Reshaping a nanobody against a DUF2695 domain

A surface that mixes acidic side chains, aromatic rings and exposed backbone poses an awkward chemical problem. A binder must cover the rings with nonpolar atoms while replacing the water it strips from the polar groups beside them. The target here, a DUF2695 domain-containing protein from Pseudomonadota, presented such a surface across its helices and loops.

Target sequence: MKTALGSRVAFMKTEDRNRKNAWKAQQRQEAQSAFPLSNVLLESLFQSVETRVENEGCDHTYRFTSGWLSDHQLASTPVLDWLAEHGGFCDCEVVANARDHWEQNK

Starting nanobody sequence: QVQLQESGGGLVQPGGSLRLSCSASGSTFGIRGYGWYRQALGKQRELVANISSKGNANYIDSVKGRFTISRDNAKNMVYLQMNSLKPEDTAVYFCNAFVRSPSNPDYFDMYWGQGTQVTVSS

Predicted starting complex, target first:
Amino acid sequence: MKTALGSRVAFMKTEDRNRKNAWKAQQRQEAQSAFPLSNVLLESLFQSVETRVENEGCDHTYRFTSGWLSDHQLASTPVLDWLAEHGGFCDCEVVANARDHWEQNK
Amino acid sequence: QVQLQESGGGLVQPGGSLRLSCSASGSTFGIRGYGWYRQALGKQRELVANISSKGNANYIDSVKGRFTISRDNAKNMVYLQMNSLKPEDTAVYFCNAFVRSPSNPDYFDMYWGQGTQVTVSS
């Protein structure tokens, strides 16, 4: 059993952990609210682009990303703007950077 | 049209530091982001870091914690601070800039500098 001082120190550490957890949850929720597509569609996009980059290489354009968007009849501008904000300015950067942002916040 | 000029490369011992700079000129108001790529002898050019117009920075795993990309929008400059350099960081480093293509919104037009050599050798 902890003393009154030890209980107060344990309480303060718990409150700090709770504030950190709440801040993390808020950051994730804010990131999720900015996702331009559902998680199902984003997973499909990232998997498709990764496969094409692995098999055919990246020419430092959005050729595979834009192809996927066209195939799904989705508007390109909101998705490409979001990808670029999170470091995806071409197909290999979409896989290397924007996917990581999504994985951390989905 | 955007022109890019890198500087700050050189020879450094392992564990050392270098700061690369890239100056952008021309039609710079349309730049949406900058990046640093590197190409070692006999290898493909690879992404190192990029930074968005809002300042969100991204790094490949091998440089995280050692390299820092930053930008000064007022001066049209981008920087790469490279700390704890290793021999495997030896490469020509290229700055690039991204401008959304006016003719095809599905693409960024990419502009490249000439490159600056970084050599990390004991």

All structures and outcomes came from computation, and none from experiment. Residues are numbered sequentially along each chain, without an antibody numbering scheme.

In the starting model, the binder's CDR2 loop lay against the target's Glu85, Gly87, Phe89 and Asn97. CDR3 reached target residues including His60, Tyr62, Asp81 and Phe89, while the framework met His60 and Glu93. Each round altered the running best, initially this design, and was compared with it.

Round 1 made the substitution F98D in CDR3, where the binder's Phe98 had packed against the target's Phe89. Under F98D, predicted binding was far worse, and no reliable pose emerged. Aspartate probably failed because it put a charge, which is costly to take out of water, against a nonpolar ring. The starting design stayed.

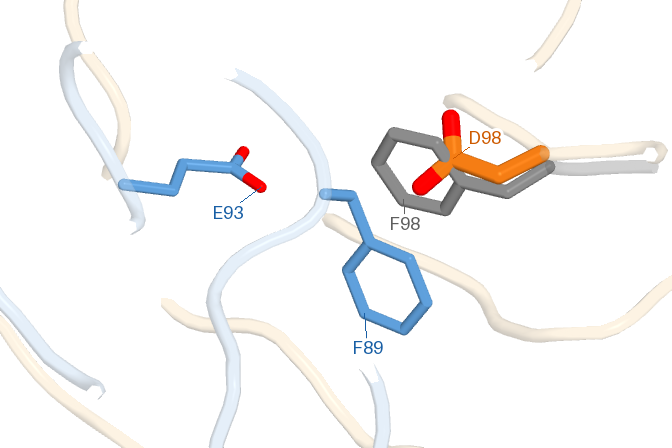
F98D overlaid on the earlier pose near target Phe89 and Glu93, with the old side chain gray, the new one orange and target residues blue. Each close-up shows one of several predicted models, with close polar atoms joined by dashes; the description keeps to bonds found in a majority of the models.

Round 2 combined N58R and Y59H in CDR2. The binder's Asn58 had rested on the target's Asn97, which Tyr59 only grazed. This variant was predicted to engage the target about as strongly as the running best did, and it was not kept. Arg58 touched the target's Asn97 and His101 and formed a salt bridge with its Asp100, while His59 made no lasting contact. The binder's Asn50 also gained a hydrogen bond to target Asn97. Exposed salt bridges often barely repay the water they displace, which may explain the level result, although the two substitutions could also have offset each other.

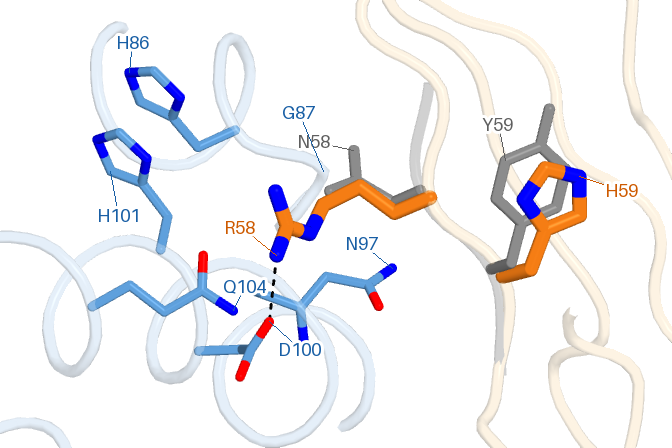
N58R and Y59H, with target Asn97, Asp100 and His101.

Round 3 paired N56Y in CDR2 with R100M in CDR3. The binder's Asn56 had hydrogen-bonded to both the backbone and side chain of target Glu85, and Arg100 had formed a salt bridge with target Asp81. Modelled against the target, the variant showed a loss in affinity and was dropped. Its placement was uncertain. Both substitutions removed a partner for an acidic group, so either could have been responsible.

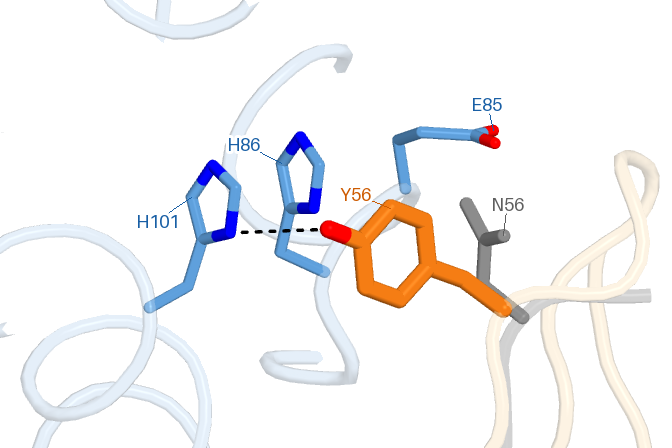
N56Y, with target Glu85, His86 and His101.

Round 4 changed the binder's Asn56 alone, replacing this partner of target Glu85 through N56A. Introducing alanine brought a decline in predicted binding, with no dependable pose, and the starting design remained. A methyl group cannot form hydrogen bonds, so the result suggested that the amide's hold on Glu85 mattered in its own right.

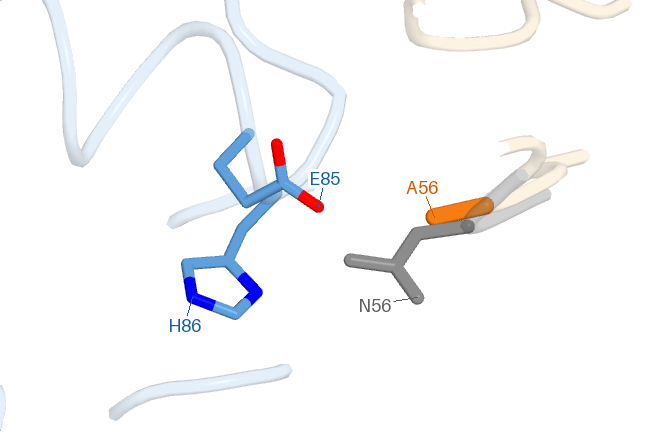
N56A, with target Glu85 and His86.

Round 5 tried M110L in CDR3, where the binder's Met110 had lain against the target's His60. Computed affinity after M110L improved, and the variant became the running best. Leu110 kept the His60 contact. Elsewhere, the binder's Asn50 gained a hydrogen bond to target Asn97 and stopped packing on Phe89. Leucine is branched and less flexible than methionine, so it may have covered the histidine ring while giving up less freedom of motion.

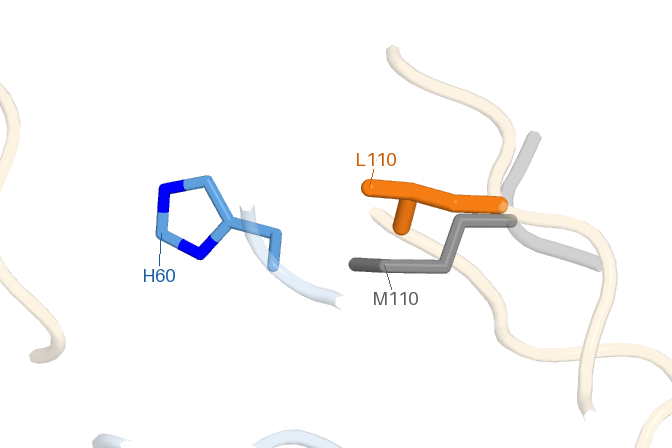
M110L, with target His60.

Round 6 introduced F108L, also in CDR3. The binder's Phe108 had sat among the target's Tyr62, Ala84 and Phe89. Given F108L, predicted binding rose sharply, and the substitution was carried forward alongside M110L. Leu108 touched Tyr62 and Phe89 but no longer Ala84. In CDR2, Asn50 recovered its packing on target Phe89, and Ser52 gained a hydrogen bond to the backbone of target Glu85. Meanwhile, the binder's Leu47 lost contact with target Glu93, and Arg100 lost its salt bridge. A smaller hydrophobic side chain perhaps let CDR2 settle more snugly, enough to outweigh those losses.

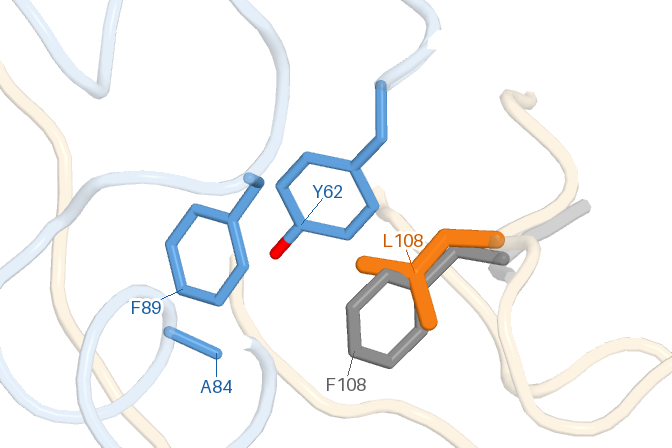
F108L, with target Tyr62, Ala84 and Phe89.

Round 7 tested N50D in CDR2. The binder's Asn50 had packed on the target's Gly87 and Phe89 and hydrogen-bonded to the Gly87 backbone, Glu93 and Asn97. With N50D, binding was expected to be much worse, and the variant, which had no trustworthy pose, was discarded. Aspartate has nearly the shape of asparagine, but it lacks the amide's hydrogen bond donor and would probably repel Glu93.

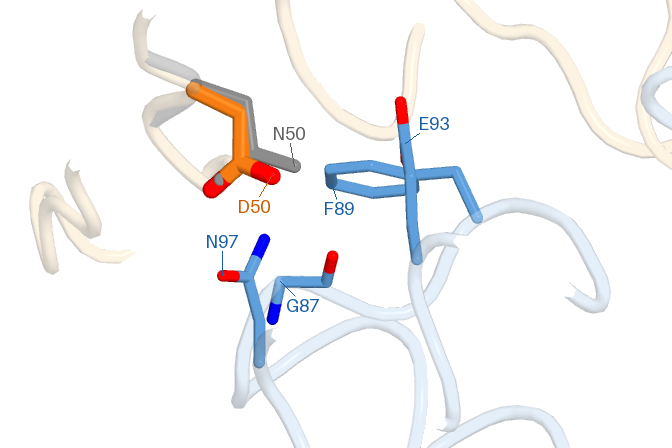
N50D overlaid on the earlier pose, with target Gly87, Phe89, Glu93 and Asn97.

Round 8 added a methyl group in CDR1 through G33A, where the binder's Gly33 had only brushed the target's Phe89. The G33A variant engaged the target far less strongly in the prediction than the running best did, and was set aside. Ala33 did pack on Phe89, but the binder's Asn50 lost its packing on target Gly87 and Phe89, and Ser52 lost its bond to the Glu85 backbone. The methyl seemed to act as a wedge, making a contact of its own while pushing CDR2 away.

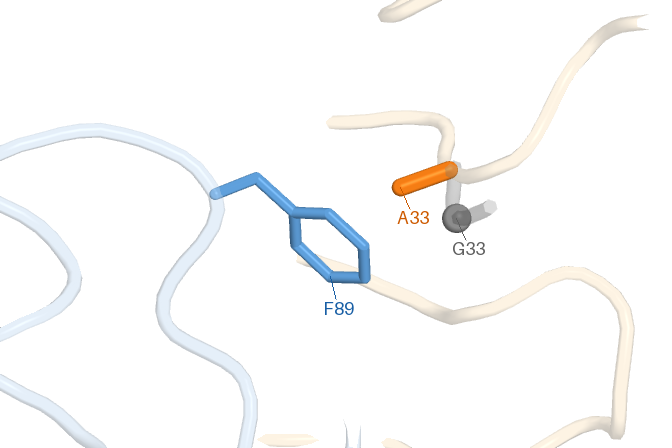
G33A, with target Phe89.

Round 9 brought together R32P in CDR1 and F98L in CDR3. The binder's Arg32 had leaned on the target's Phe89, and Phe98 by now touched both Phe89 and Cys90. Assessed against the target, this variant gave a predicted gain in affinity and became the running best. Pro32 had no persistent target contact, while Leu98 still packed on Phe89. The binder's Tyr37 and Leu47 came to rest on target Glu93, and Arg100 regained its salt bridge with Asp81. Asn50 gave up its bond to target Asn97, and Asp106 left target Ser76 and Leu80, bonding instead to Thr77. Proline may have stiffened CDR1, or leucine may have eased crowding while staying nonpolar, unlike the earlier aspartate. Neither substitution was tested alone.

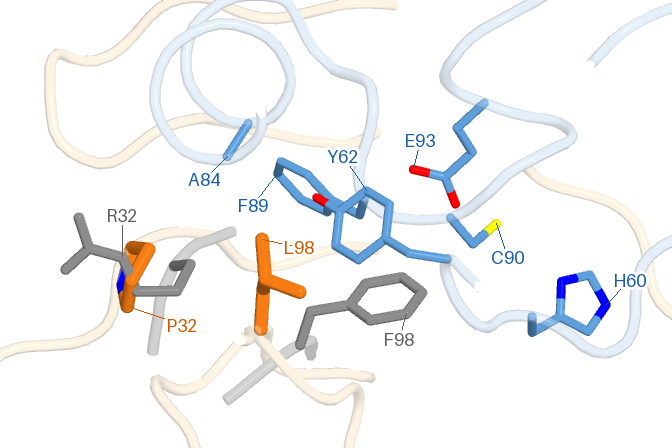
F98L and R32P, with target residues including Phe89, Cys90 and Glu93.

Round 10 applied N50M. The binder's Asn50 still packed on target Gly87 and Phe89 and bonded to the Gly87 backbone and Glu93. Putting methionine there produced a steep decline in modelled binding and left the pose unresolved, so the running best stood. Methionine could suit Phe89, but it would probably cover the neighbouring polar groups without satisfying them.

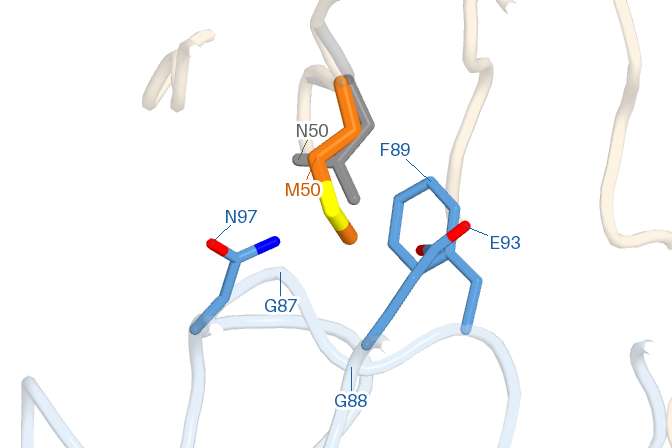
N50M overlaid on the earlier pose, with target Gly87, Phe89 and Glu93.

Round 11 combined N50Q with S52Y in CDR2. The binder's Asn50 had linked target Gly87 and Glu93, and Ser52 had packed against and hydrogen-bonded to target Glu85. Predicted affinity after these substitutions was greatly reduced, no convincing pose was found, and neither was kept. Glutamine retains the amide but holds it farther out, and tyrosine is much bulkier than serine. Either could have disrupted closely spaced hydrogen bonds.

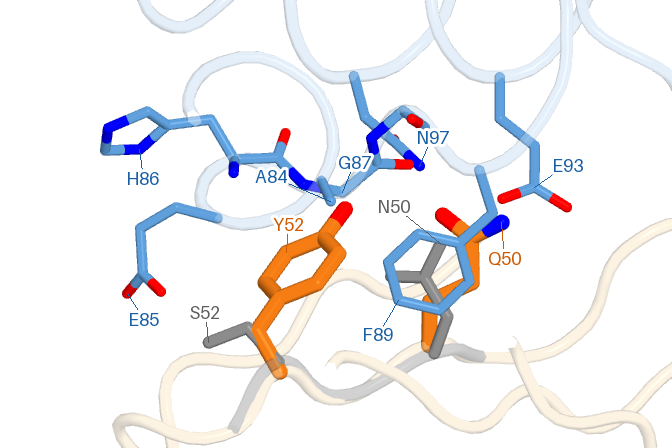
N50Q and S52Y overlaid on the earlier pose, with target Glu85, Gly87, Phe89 and Glu93.

Round 12 placed valine at the binder's Gly33, which lay at the edge of target Phe89. Given G33V, computed binding dropped steeply, and the variant was rejected. The model could not place it with confidence. If alanine had already crowded this spot, a branched side chain would plausibly have done so too.

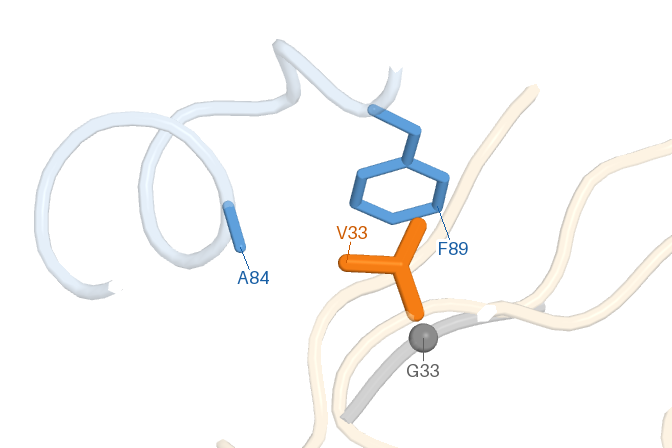
G33V overlaid on the earlier pose, with target Ala84 and Phe89.

Round 13 made R100H, replacing the CDR3 arginine that paired with the target's Asp81. Under R100H, predicted binding was far worse, with no reliable pose, and arginine stayed. Histidine is shorter and mostly uncharged at neutral pH, so, like methionine earlier, it probably could not maintain the salt bridge. That bridge had been absent from the improved design of round 6, however, so it may not have been arginine's only contribution.

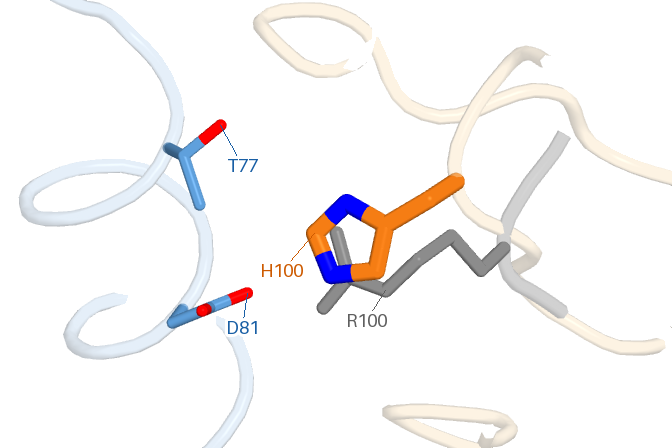
R100H, with target Thr77 and Asp81.

Round 14 tried G33E, again at the CDR1 glycine that skimmed target Phe89. The G33E variant was predicted to engage the target much less strongly than the running best did, and was not adopted. Its pose remained uncertain. Glutamate presumably added the same problem of bulk, along with a negative charge near an already acidic surface.

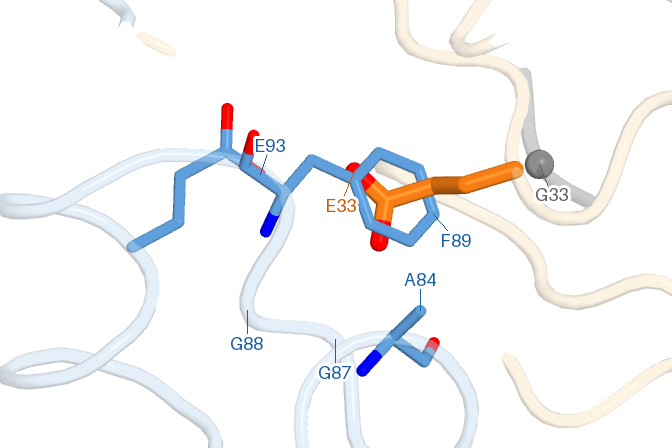
G33E overlaid on the earlier pose, with target Ala84, Phe89 and Glu93.

Round 15 shortened the binder's Asn58, which rested on the target's Asn97, through N58S. Set against the target, this variant showed a large computed loss in affinity and no settled pose, so Asn58 remained. Serine may have been too short to reach Asn97, which both asparagine and arginine had touched.

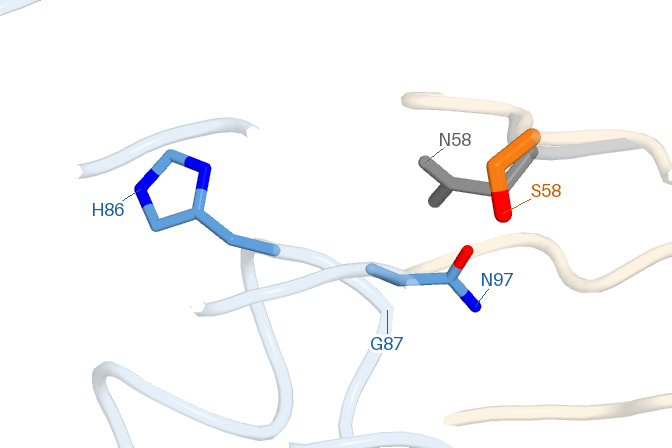
N58S overlaid on the earlier pose, with target His86, Gly87 and Asn97.

Round 16 made N58T at the same point of contact with target Asn97. Introducing threonine led to a large decline in predicted binding, without a dependable pose, and the running best was unchanged. Threonine adds width to serine but no length, so reach was again a plausible reason, though so modest a contact did not fully explain so large a loss.

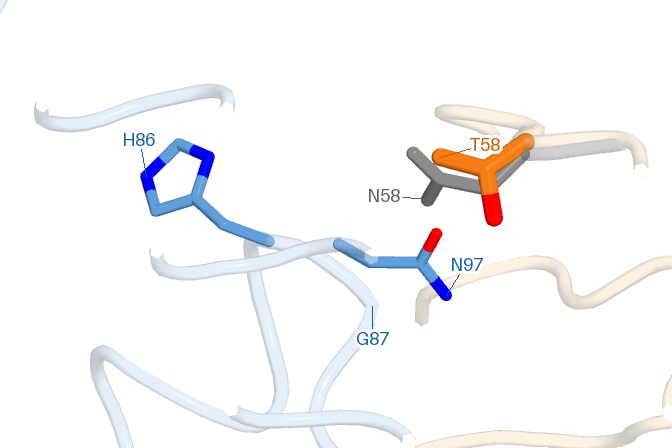
N58T overlaid on the earlier pose, with target His86, Gly87 and Asn97.

Round 17 turned to D106G in CDR3, where the binder's Asp106 hydrogen-bonded to the target's Thr77. Expected affinity after D106G was sharply reduced, and the variant, whose placement was doubtful, was dropped. Glycine removed the side chain that accepted the bond and may also have loosened the loop.

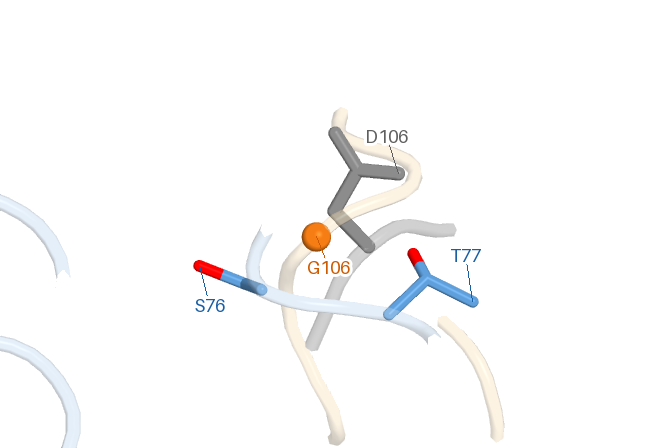
D106G, with target Ser76 and Thr77.

Round 18 paired D106G with Y34I in CDR1. The binder's Tyr34 had made only glancing contact with target Phe89, while Asp106 held Thr77. Given both substitutions, modelled binding fell a long way, no credible pose appeared, and the pair was discarded. D106G had caused a large loss alone, so this showed only that isoleucine did not rescue it.

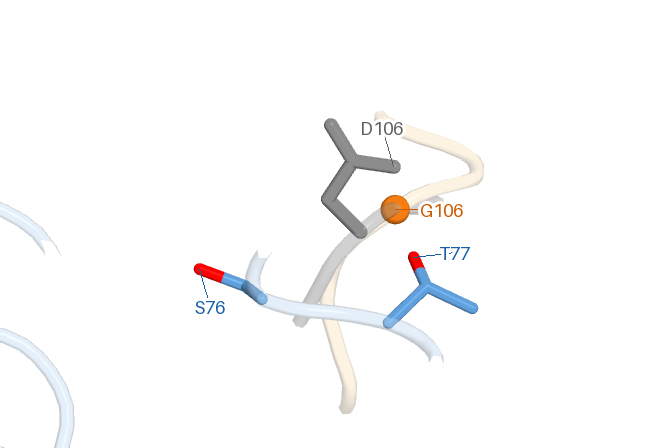
D106G overlaid on the earlier pose, with target Ser76 and Thr77.

Round 19 tested G33Y, putting an aromatic ring where the binder's Gly33 had just reached target Phe89. Under G33Y, predicted binding was much worse, the pose was unresolved, and glycine stayed. Stacking two rings requires room, and the losses with alanine, valine, glutamate and tyrosine together suggested that there was none, or that the loop needed a backbone shape favored by glycine.

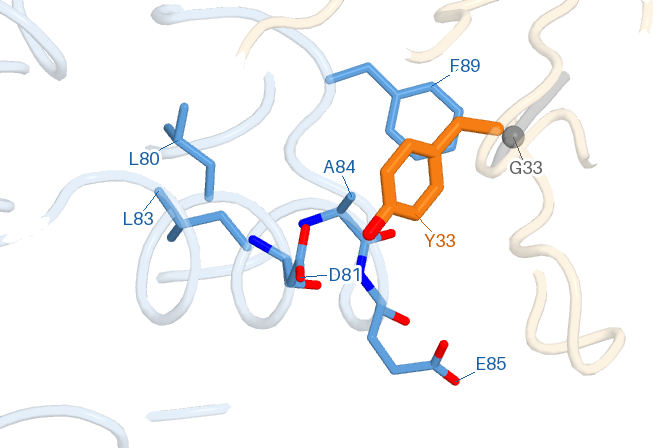
G33Y overlaid on the earlier pose, with target Leu80, Ala84, Glu85 and Phe89.

The best design overall was the one from round 9, carrying R32P, F98L, F108L and M110L. It was predicted to bind far better than the starting nanobody, and its interface was modelled with confidence. In that model, the binder's Leu98 lay on target Phe89, Leu108 on Tyr62 and Leu80, and Leu110 on His60 and Phe89, with framework Trp112 also against His60.

Final nanobody sequence: QVQLQESGGGLVQPGGSLRLSCSASGSTFGIPGYGWYRQALGKQRELVANISSKGNANYIDSVKGRFTISRDNAKNMVYLQMNSLKPEDTAVYFCNALVRSPSNPDYLDLYWGQGTQVTVSS

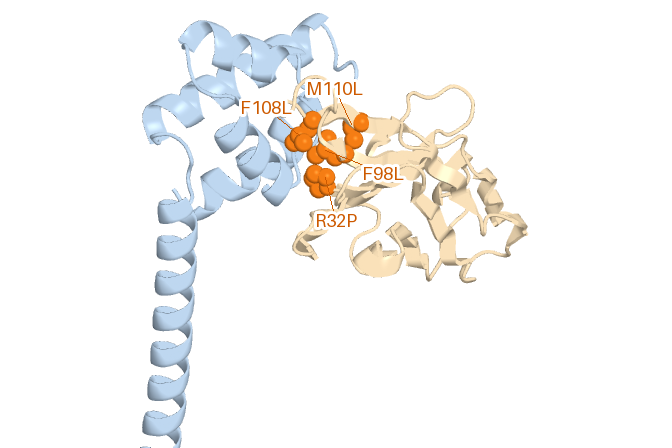
The final complex, with the target pale blue, the binder pale orange and the side chains that differ from the start as orange spheres.

For this target, the predictions favored moderately sized hydrophobic side chains over its His60, Tyr62 and Phe89. Leucine suited binder positions 108 and 110, and also 98, where the evidence was shared with Pro32. Around that patch they favored precise polar partners: the binder's Asn50 for the target's Gly87 backbone and Glu93, Asn56 for Glu85, Arg100 for Asp81, and Asp106 for Thr77. Ser52 also held target Glu85, though it was never changed alone, and binder position 58 appeared to need enough length to reach target Asn97.

The predictions argued against any side chain at binder position 33, negative charge at 50 or 98, short hydroxyl side chains at 58, and removing the polar partners of the target's acids. Extra contacts did not by themselves raise predicted affinity, and the favored designs covered the rings with leaner side chains while preserving the CDR2 hydrogen bonds to the target's Glu85, Gly87 and Glu93.